The surface covered by this binder lay on a tRNA-specific adenosine deaminase from Alphaproteobacteria, and took in the start of the chain, the helix that follows, and a loop bearing acidic residues. The binder was a helical miniprotein of 68 residues. Every structure and every judgment of binding here came from computation, not measurement.

Target sequence: MMFNSPFKSRYMDLAINKAREAYRNGEVPVGAVIVNNEGEIVESAANSTISNHNPTDHAEMIVIRKVLRKLSVNRLDFCDLYVTLQPCPMCSHAISLTRIRRLYFGAYDKSYNLSDYSNHQKNFYKPEIVSGLSEDKCSRLLKDFFRELR

Starting binder: SRRLERIGDLYNERVRQFLAAHGQDDIEFYENLSKQPPELKAALAQVETDIFRRYLTGEEFAAYLRSR

In the starting model, the binder's first helix met target Pro6, Phe7, Ser9 and Arg10. Its second helix ran along target Glu38 to Ile41, and residues in and between its third and fourth helices touched target Phe3 and Phe7. Each round made substitutions in the incumbent, the best design up to that point, and was judged against it.

Round 1 introduced Y30K, and predicted affinity fell sharply. Binder Tyr30, in the second helix, had rested against target Arg10 and Ile41 and shared a backbone hydrogen bond with Ile41. With lysine, no reliable complex could be modelled. Losing a broad ring and placing a positive charge near an arginine were both plausible causes.

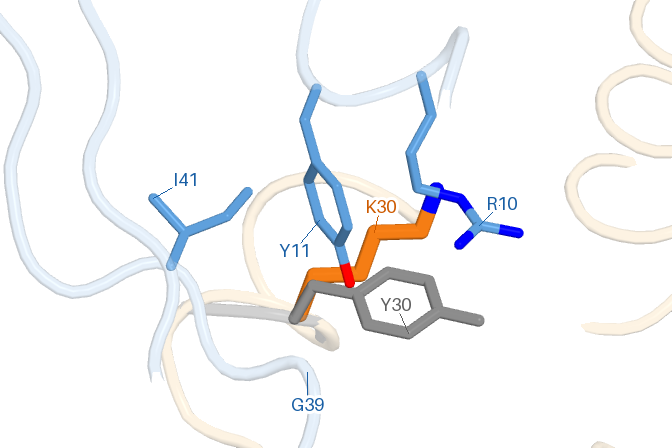
Y30K laid onto the earlier pose near target Arg10 and Ile41, with the old side chain gray, the new one orange and target residues blue. In every panel, a dashed line is a polar contact in that particular model; the text counts only contacts that most of the models share.

The G8T and Y30L variant of round 2 was predicted to associate less readily than the incumbent. Binder Thr8 pressed against target Pro6, which glycine had only grazed. Binder Leu30 kept its hold on target Ile41 but exchanged Arg10 for Phe7 and Tyr11, and the pose shifted. Neither substitution could be blamed alone, though this design fared less badly than the one with lysine at position 30.

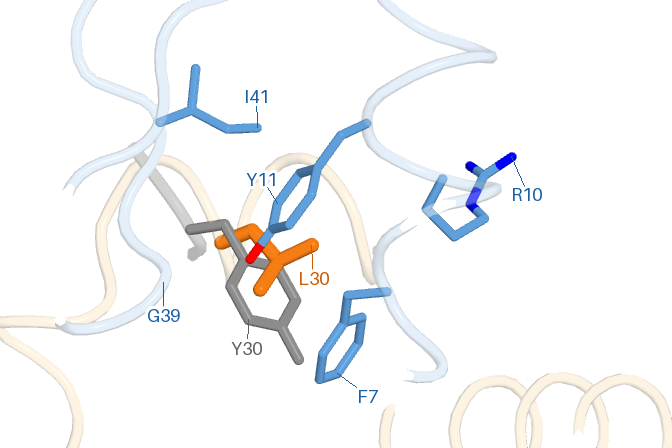
Y30L with target Phe7, Arg10, Tyr11 and Ile41.

Round 3 assessed I27L, and the binder outperformed the incumbent in the prediction. Leucine lay against target Ile41 just as isoleucine had, so the local contacts did not explain the gain. Leucine generally suits a helix better, which may have helped. Elsewhere, binder Glu5 formed a hydrogen bond to the backbone of target Asp136. I27L was carried forward.

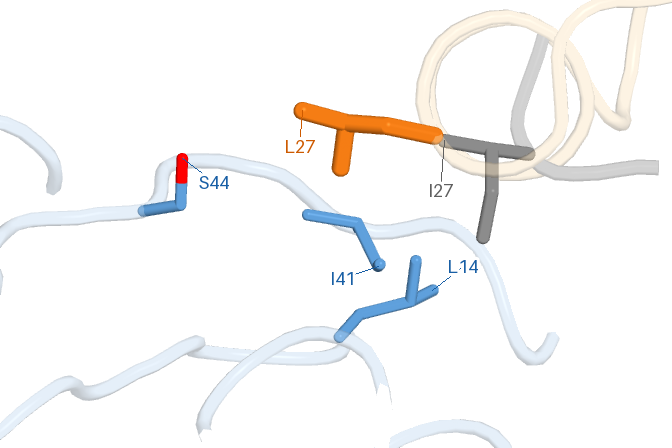
I27L with target Leu14, Ile41 and Ser44.

For Y11D with Y64P, in round 4, the computed outcome was a heavy loss. Binder Tyr11 had contacted target Phe7 and Arg10, and binder Tyr64 had also met Phe7. The variant gave no trustworthy pose. It removed aromatic cover from Phe7 and put a proline inside the fourth helix, and either could have been responsible.

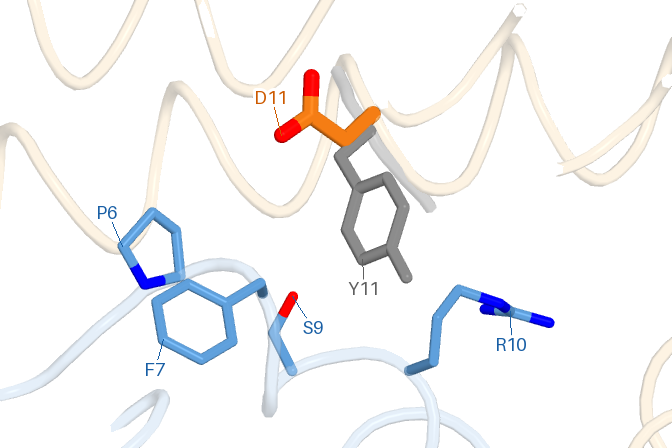
Y11D laid onto the earlier pose near target Phe7 and Arg10.

When L33K was introduced in round 5, the modelled complex was much weaker. Binder Leu33 had lain across target Gly39 and Glu40, its backbone hydrogen-bonded to Glu40. Lysine might seem a natural partner for an acidic loop, yet no convincing placement emerged. The position probably depended on a nonpolar fit more than on charge.

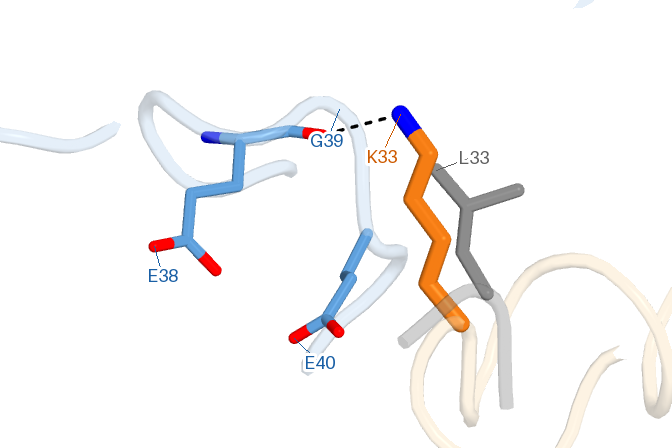
L33K beside target Glu38, Gly39 and Glu40.

Round 6 brought S34D, and predicted affinity worsened greatly. Binder Ser34 had hydrogen-bonded to target Glu40 through both backbone and side chain, whereas the aspartate variant could not be docked with confidence. A hydroxyl can donate a hydrogen bond to glutamate, while a carboxylate would be expected to repel it.

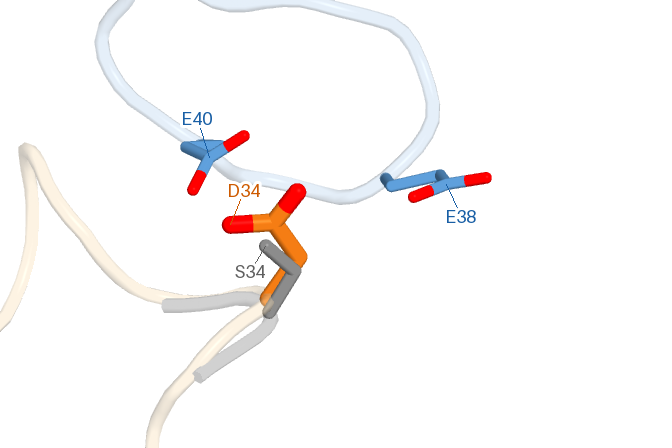
S34D laid onto the earlier pose near target Glu38 and Glu40.

The E5Q variant of round 7 was predicted to bind far less readily than the incumbent. Binder Glu5, in the first helix, had touched target Ser134 and Asp136 and hydrogen-bonded to the backbone of Asp136 and Lys137. Glutamine merely brushed Ser134, and the salt bridge from binder Asp9 to target Lys137 vanished too. Exposed backbone amides at the start of a helix attract negative charge, which apparently outweighed any repulsion from Asp136.

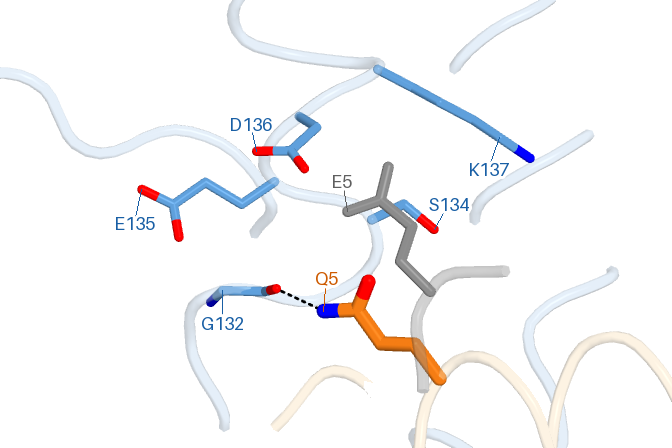
E5Q beside target Ser134, Glu135, Asp136 and Lys137.

Round 8 assessed S67M, and the modelled binder underperformed the incumbent. Binder Ser67, near the end of the fourth helix, had touched target Phe7. Methionine kept that contact and reached target Met1 as well, while binder Leu27 moved from target Ile41 to Leu14. The extra reach may not have been worth that rearrangement.

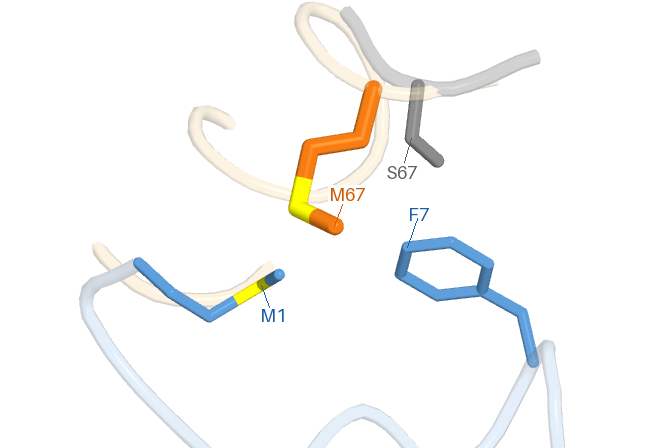
S67M with target Met1 and Phe7.

The predicted outcome for D9Q, in round 9, was a large loss. Binder Asp9 had formed a salt bridge with target Lys137, but glutamine found no lasting partner. Binder Glu5 also lost its hydrogen bond to the Lys137 backbone, suggesting that these neighboring acids supported each other.

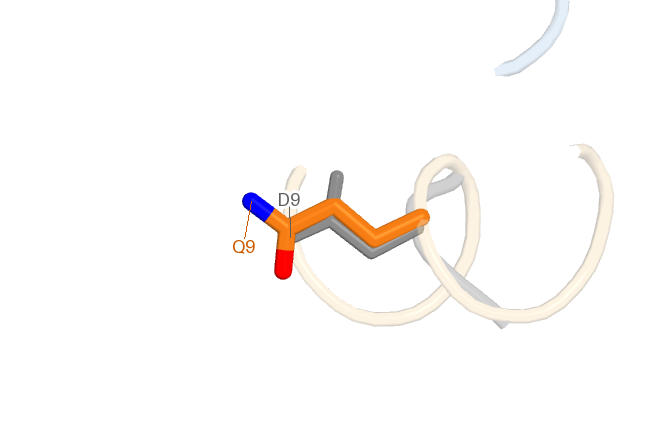
D9Q, with the old binder laid onto the new pose and no target residue close enough to be drawn.

With E31A, in round 10, the complex was computed to be weaker. Binder Glu31 had leaned on target Ile41, while alanine only skimmed Glu40 and Ile41. The nonpolar stem of a glutamate can cover a hydrophobic neighbor, and alanine was probably too short to do so.

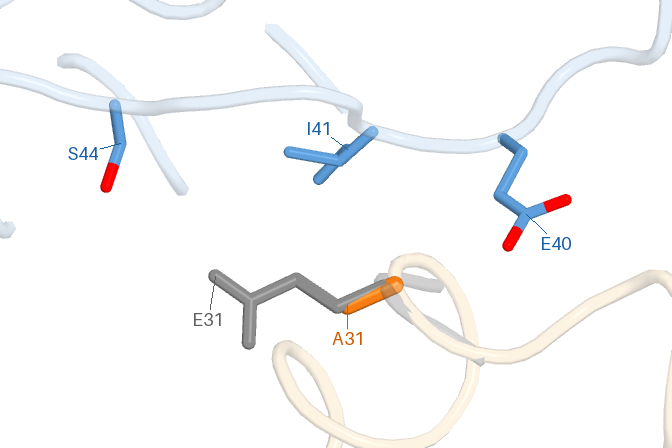
E31A with target Glu40, Ile41 and Ser44.

Round 11 paired L4F with E60A, and predicted affinity dropped steeply. Binder Leu4 had contacted target Phe3 and Pro6, and binder Glu60 had also met Phe3. No dependable pose remained. Crowding by the new ring or loss of the glutamate might have been the cause, but the pairing left this open.

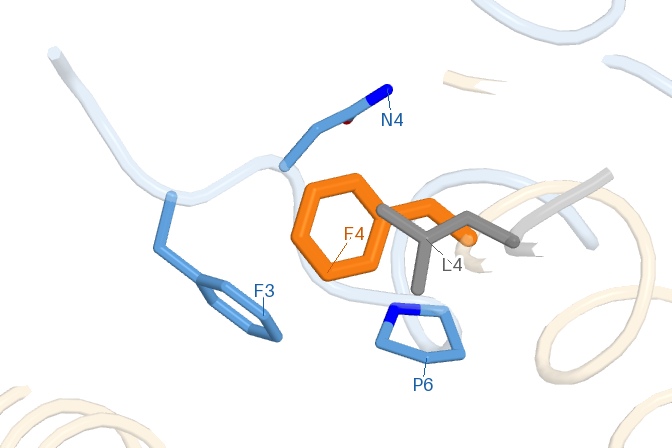
L4F with target Phe3, Asn4 and Pro6.

The A45R and G58P variant of round 12 was predicted to associate more readily than the incumbent. Neither binder position, in the third and fourth helices respectively, held a steady contact with the target before or after. Elsewhere, binder Glu5 gained a hydrogen bond to the backbone of target Glu135, the Gly8 backbone bonded to target Ser9, and Leu56 reached target Phe7. The effect was presumably indirect, perhaps because proline can stiffen the start of a helix, but neither substitution was tested alone. Both were kept.

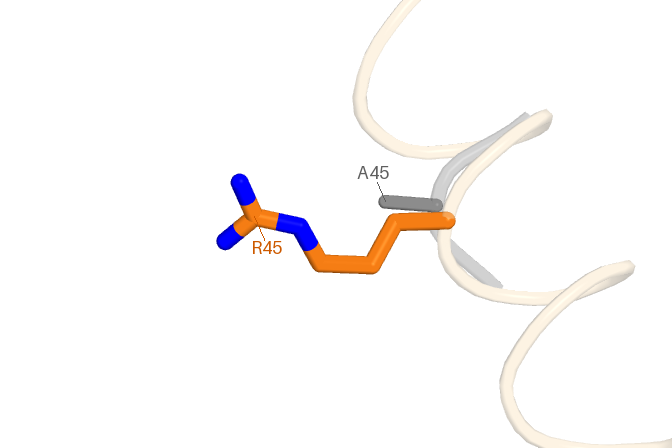
A45R, with no target residue close enough to be drawn.

Round 13 assessed E60K, and the binder fell far short of the incumbent in the prediction. Lysine touched target Phe3 as glutamate had, although binder Asn12 lost its packing against target Ser9 and binder Ser67 left Phe7. The local contact offered no explanation. Reversing the charge may have unsettled the binder's own fourth helix.

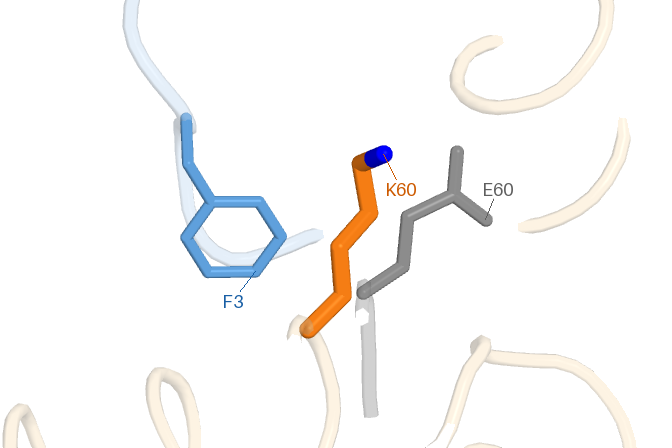
E60K beside target Phe3.

For V15A, in round 14, the computed outcome was a gain. Binder position 15, in the first helix, touched target Arg10 with either side chain, and binder Leu4, Glu60 and Ala63 all lost contact with target Phe3. These changes did not account for the improvement, though alanine favors helices and may have left Arg10 more room. V15A joined the incumbent.

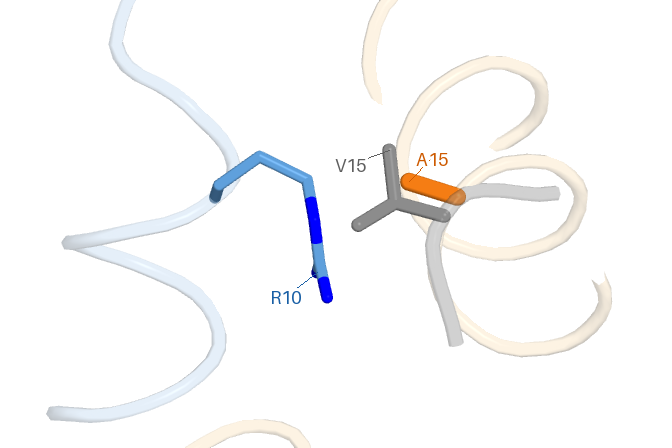
V15A beside target Arg10.

When E5Q was introduced into this newer incumbent in round 15, the modelled complex was much weaker. This time binder Gln5 kept hydrogen bonds to the backbone of target Glu135 and Asp136, but lost the bond to Lys137 and the contact with Ser134. Even a partial imitation of glutamate did not suffice, which again pointed to the charge.

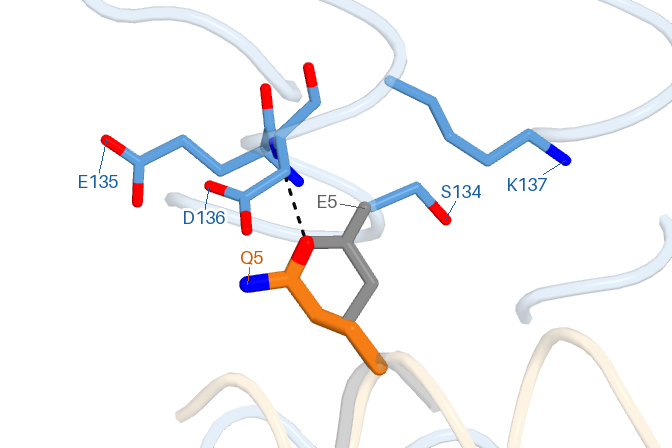
E5Q with target Ser134, Glu135, Asp136 and Lys137.

Round 16 returned to Y30K, and predicted affinity worsened severely. Binder Tyr30 by then sat against target Tyr11, Leu14 and Ile41, still sharing its backbone hydrogen bond with Ile41. Lysine again yielded no credible complex. Since Arg10 was no longer among the tyrosine's contacts, loss of hydrophobic cover seemed the better explanation for both rounds.

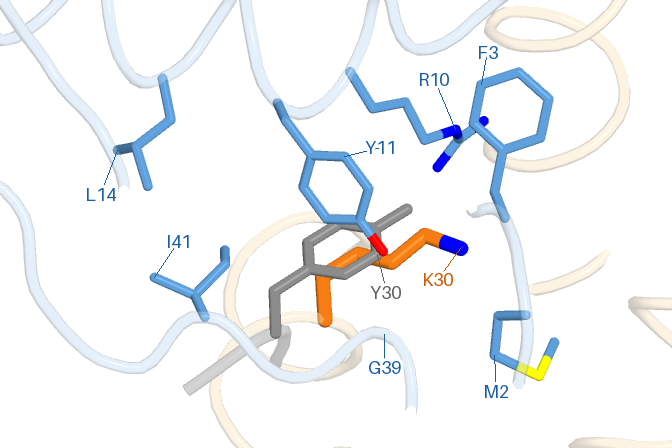
Y30K among target Arg10, Tyr11, Leu14 and Ile41.

The S1T and D26V variant of round 17 was expected to bind far less readily than the incumbent. Binder Ser1 had only grazed target Asn4, whereas binder Asp26 had formed a salt bridge with target Arg10, despite lying near the like charge of Asp13. Neither replacement made a stable contact. The missing salt bridge was the likelier cause, though it was not isolated.

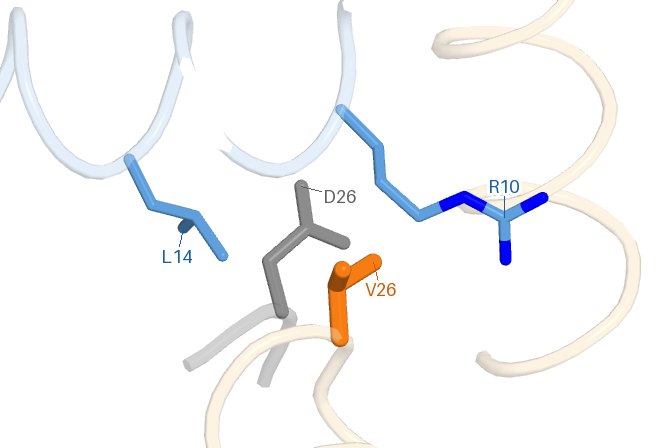
D26V near target Arg10 and Leu14.

Round 18 assessed N12Q, and the modelled binder badly underperformed the incumbent. Binder Asn12 had nestled against target Ser9, Arg10 and Asp13, hydrogen-bonding to Ser9 and the Arg10 backbone. Glutamine left the pose unresolved. It offers the same amide one carbon farther out, so the site probably demanded an exact length.

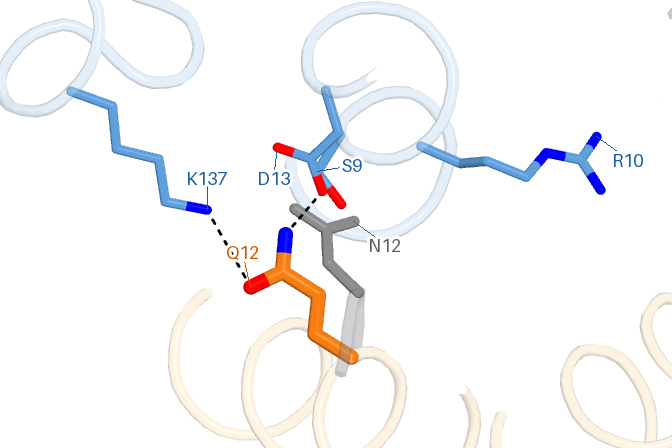
N12Q among target Ser9, Arg10 and Asp13.

The predicted outcome for D26E with L27R, in round 19, was a large loss. Binder Glu26 preserved the salt bridge to target Arg10 and escaped the repulsion from Asp13. Binder Arg27, however, abandoned target Ile41 for Leu14 and came near the positive Lys18, while binder Glu5 lost its bonds to the backbone of target Asp136 and Lys137. Arginine looked the more suspect substitution, but the two were not separated.

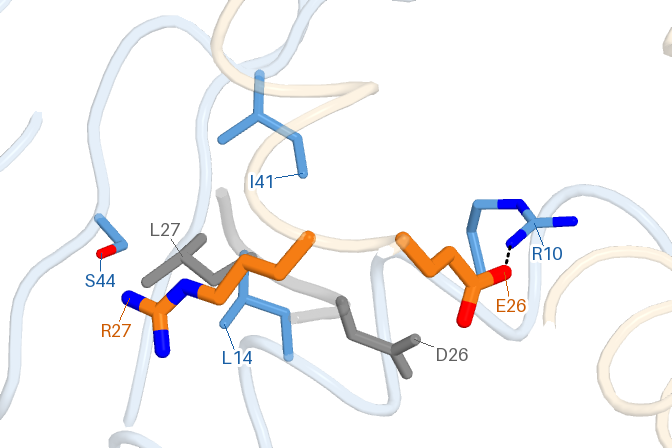
L27R and D26E with target Arg10, Leu14, Ile41 and Ser44.

The best design overall was the incumbent from round 14, carrying V15A, I27L, A45R and G58P. Its interface was modelled with confidence, and it was predicted to bind far better than the starting design.

Final binder: SRRLERIGDLYNERARQFLAAHGQDDLEFYENLSKQPPELKAALRQVETDIFRRYLTPEEFAAYLRSR

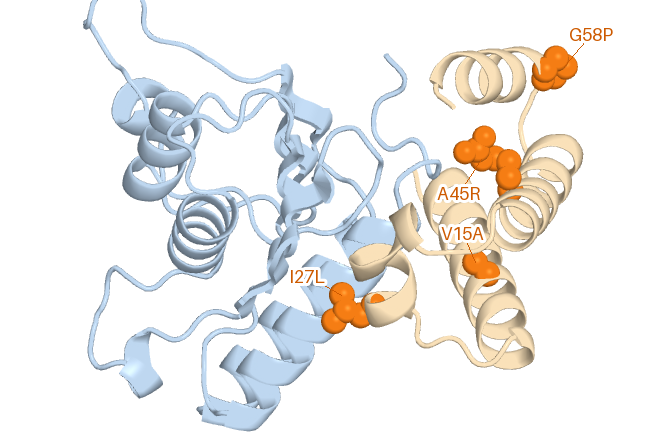
The whole final complex, with the target pale blue, the binder pale orange and the side chains that differ from the start as orange spheres.

Against this target, the predictions favored a first helix with acidic Glu5 facing the backbone of target Glu135 to Lys137, acidic Asp9 pairing with Lys137, and the short amide of Asn12 fitting against Ser9 and Arg10. On the second helix they favored covering target Ile41 with Leu27, aromatic Tyr30 and the long side chain of Glu31. Nonpolar Leu33 and the hydroxyl of Ser34 suited target Gly39 and Glu40, and an acid at binder position 26 paired with target Arg10. Binder Phe52, Leu56, Ala63, Tyr64 and Ser67 gave target Phe7 a largely nonpolar surround, although most were never tested singly.

The predictions disfavored neutralizing binder positions 5 or 9, lengthening 12, shortening 31, enlarging 67 to methionine, putting an acid at 34, and placing lysine at 30, 33 or 60. What they rewarded was keeping the polar anchors and hydrophobic cover intact while making modest changes around them: alanine at 15, leucine at 27, and arginine at 45 together with proline at 58, away from the interface.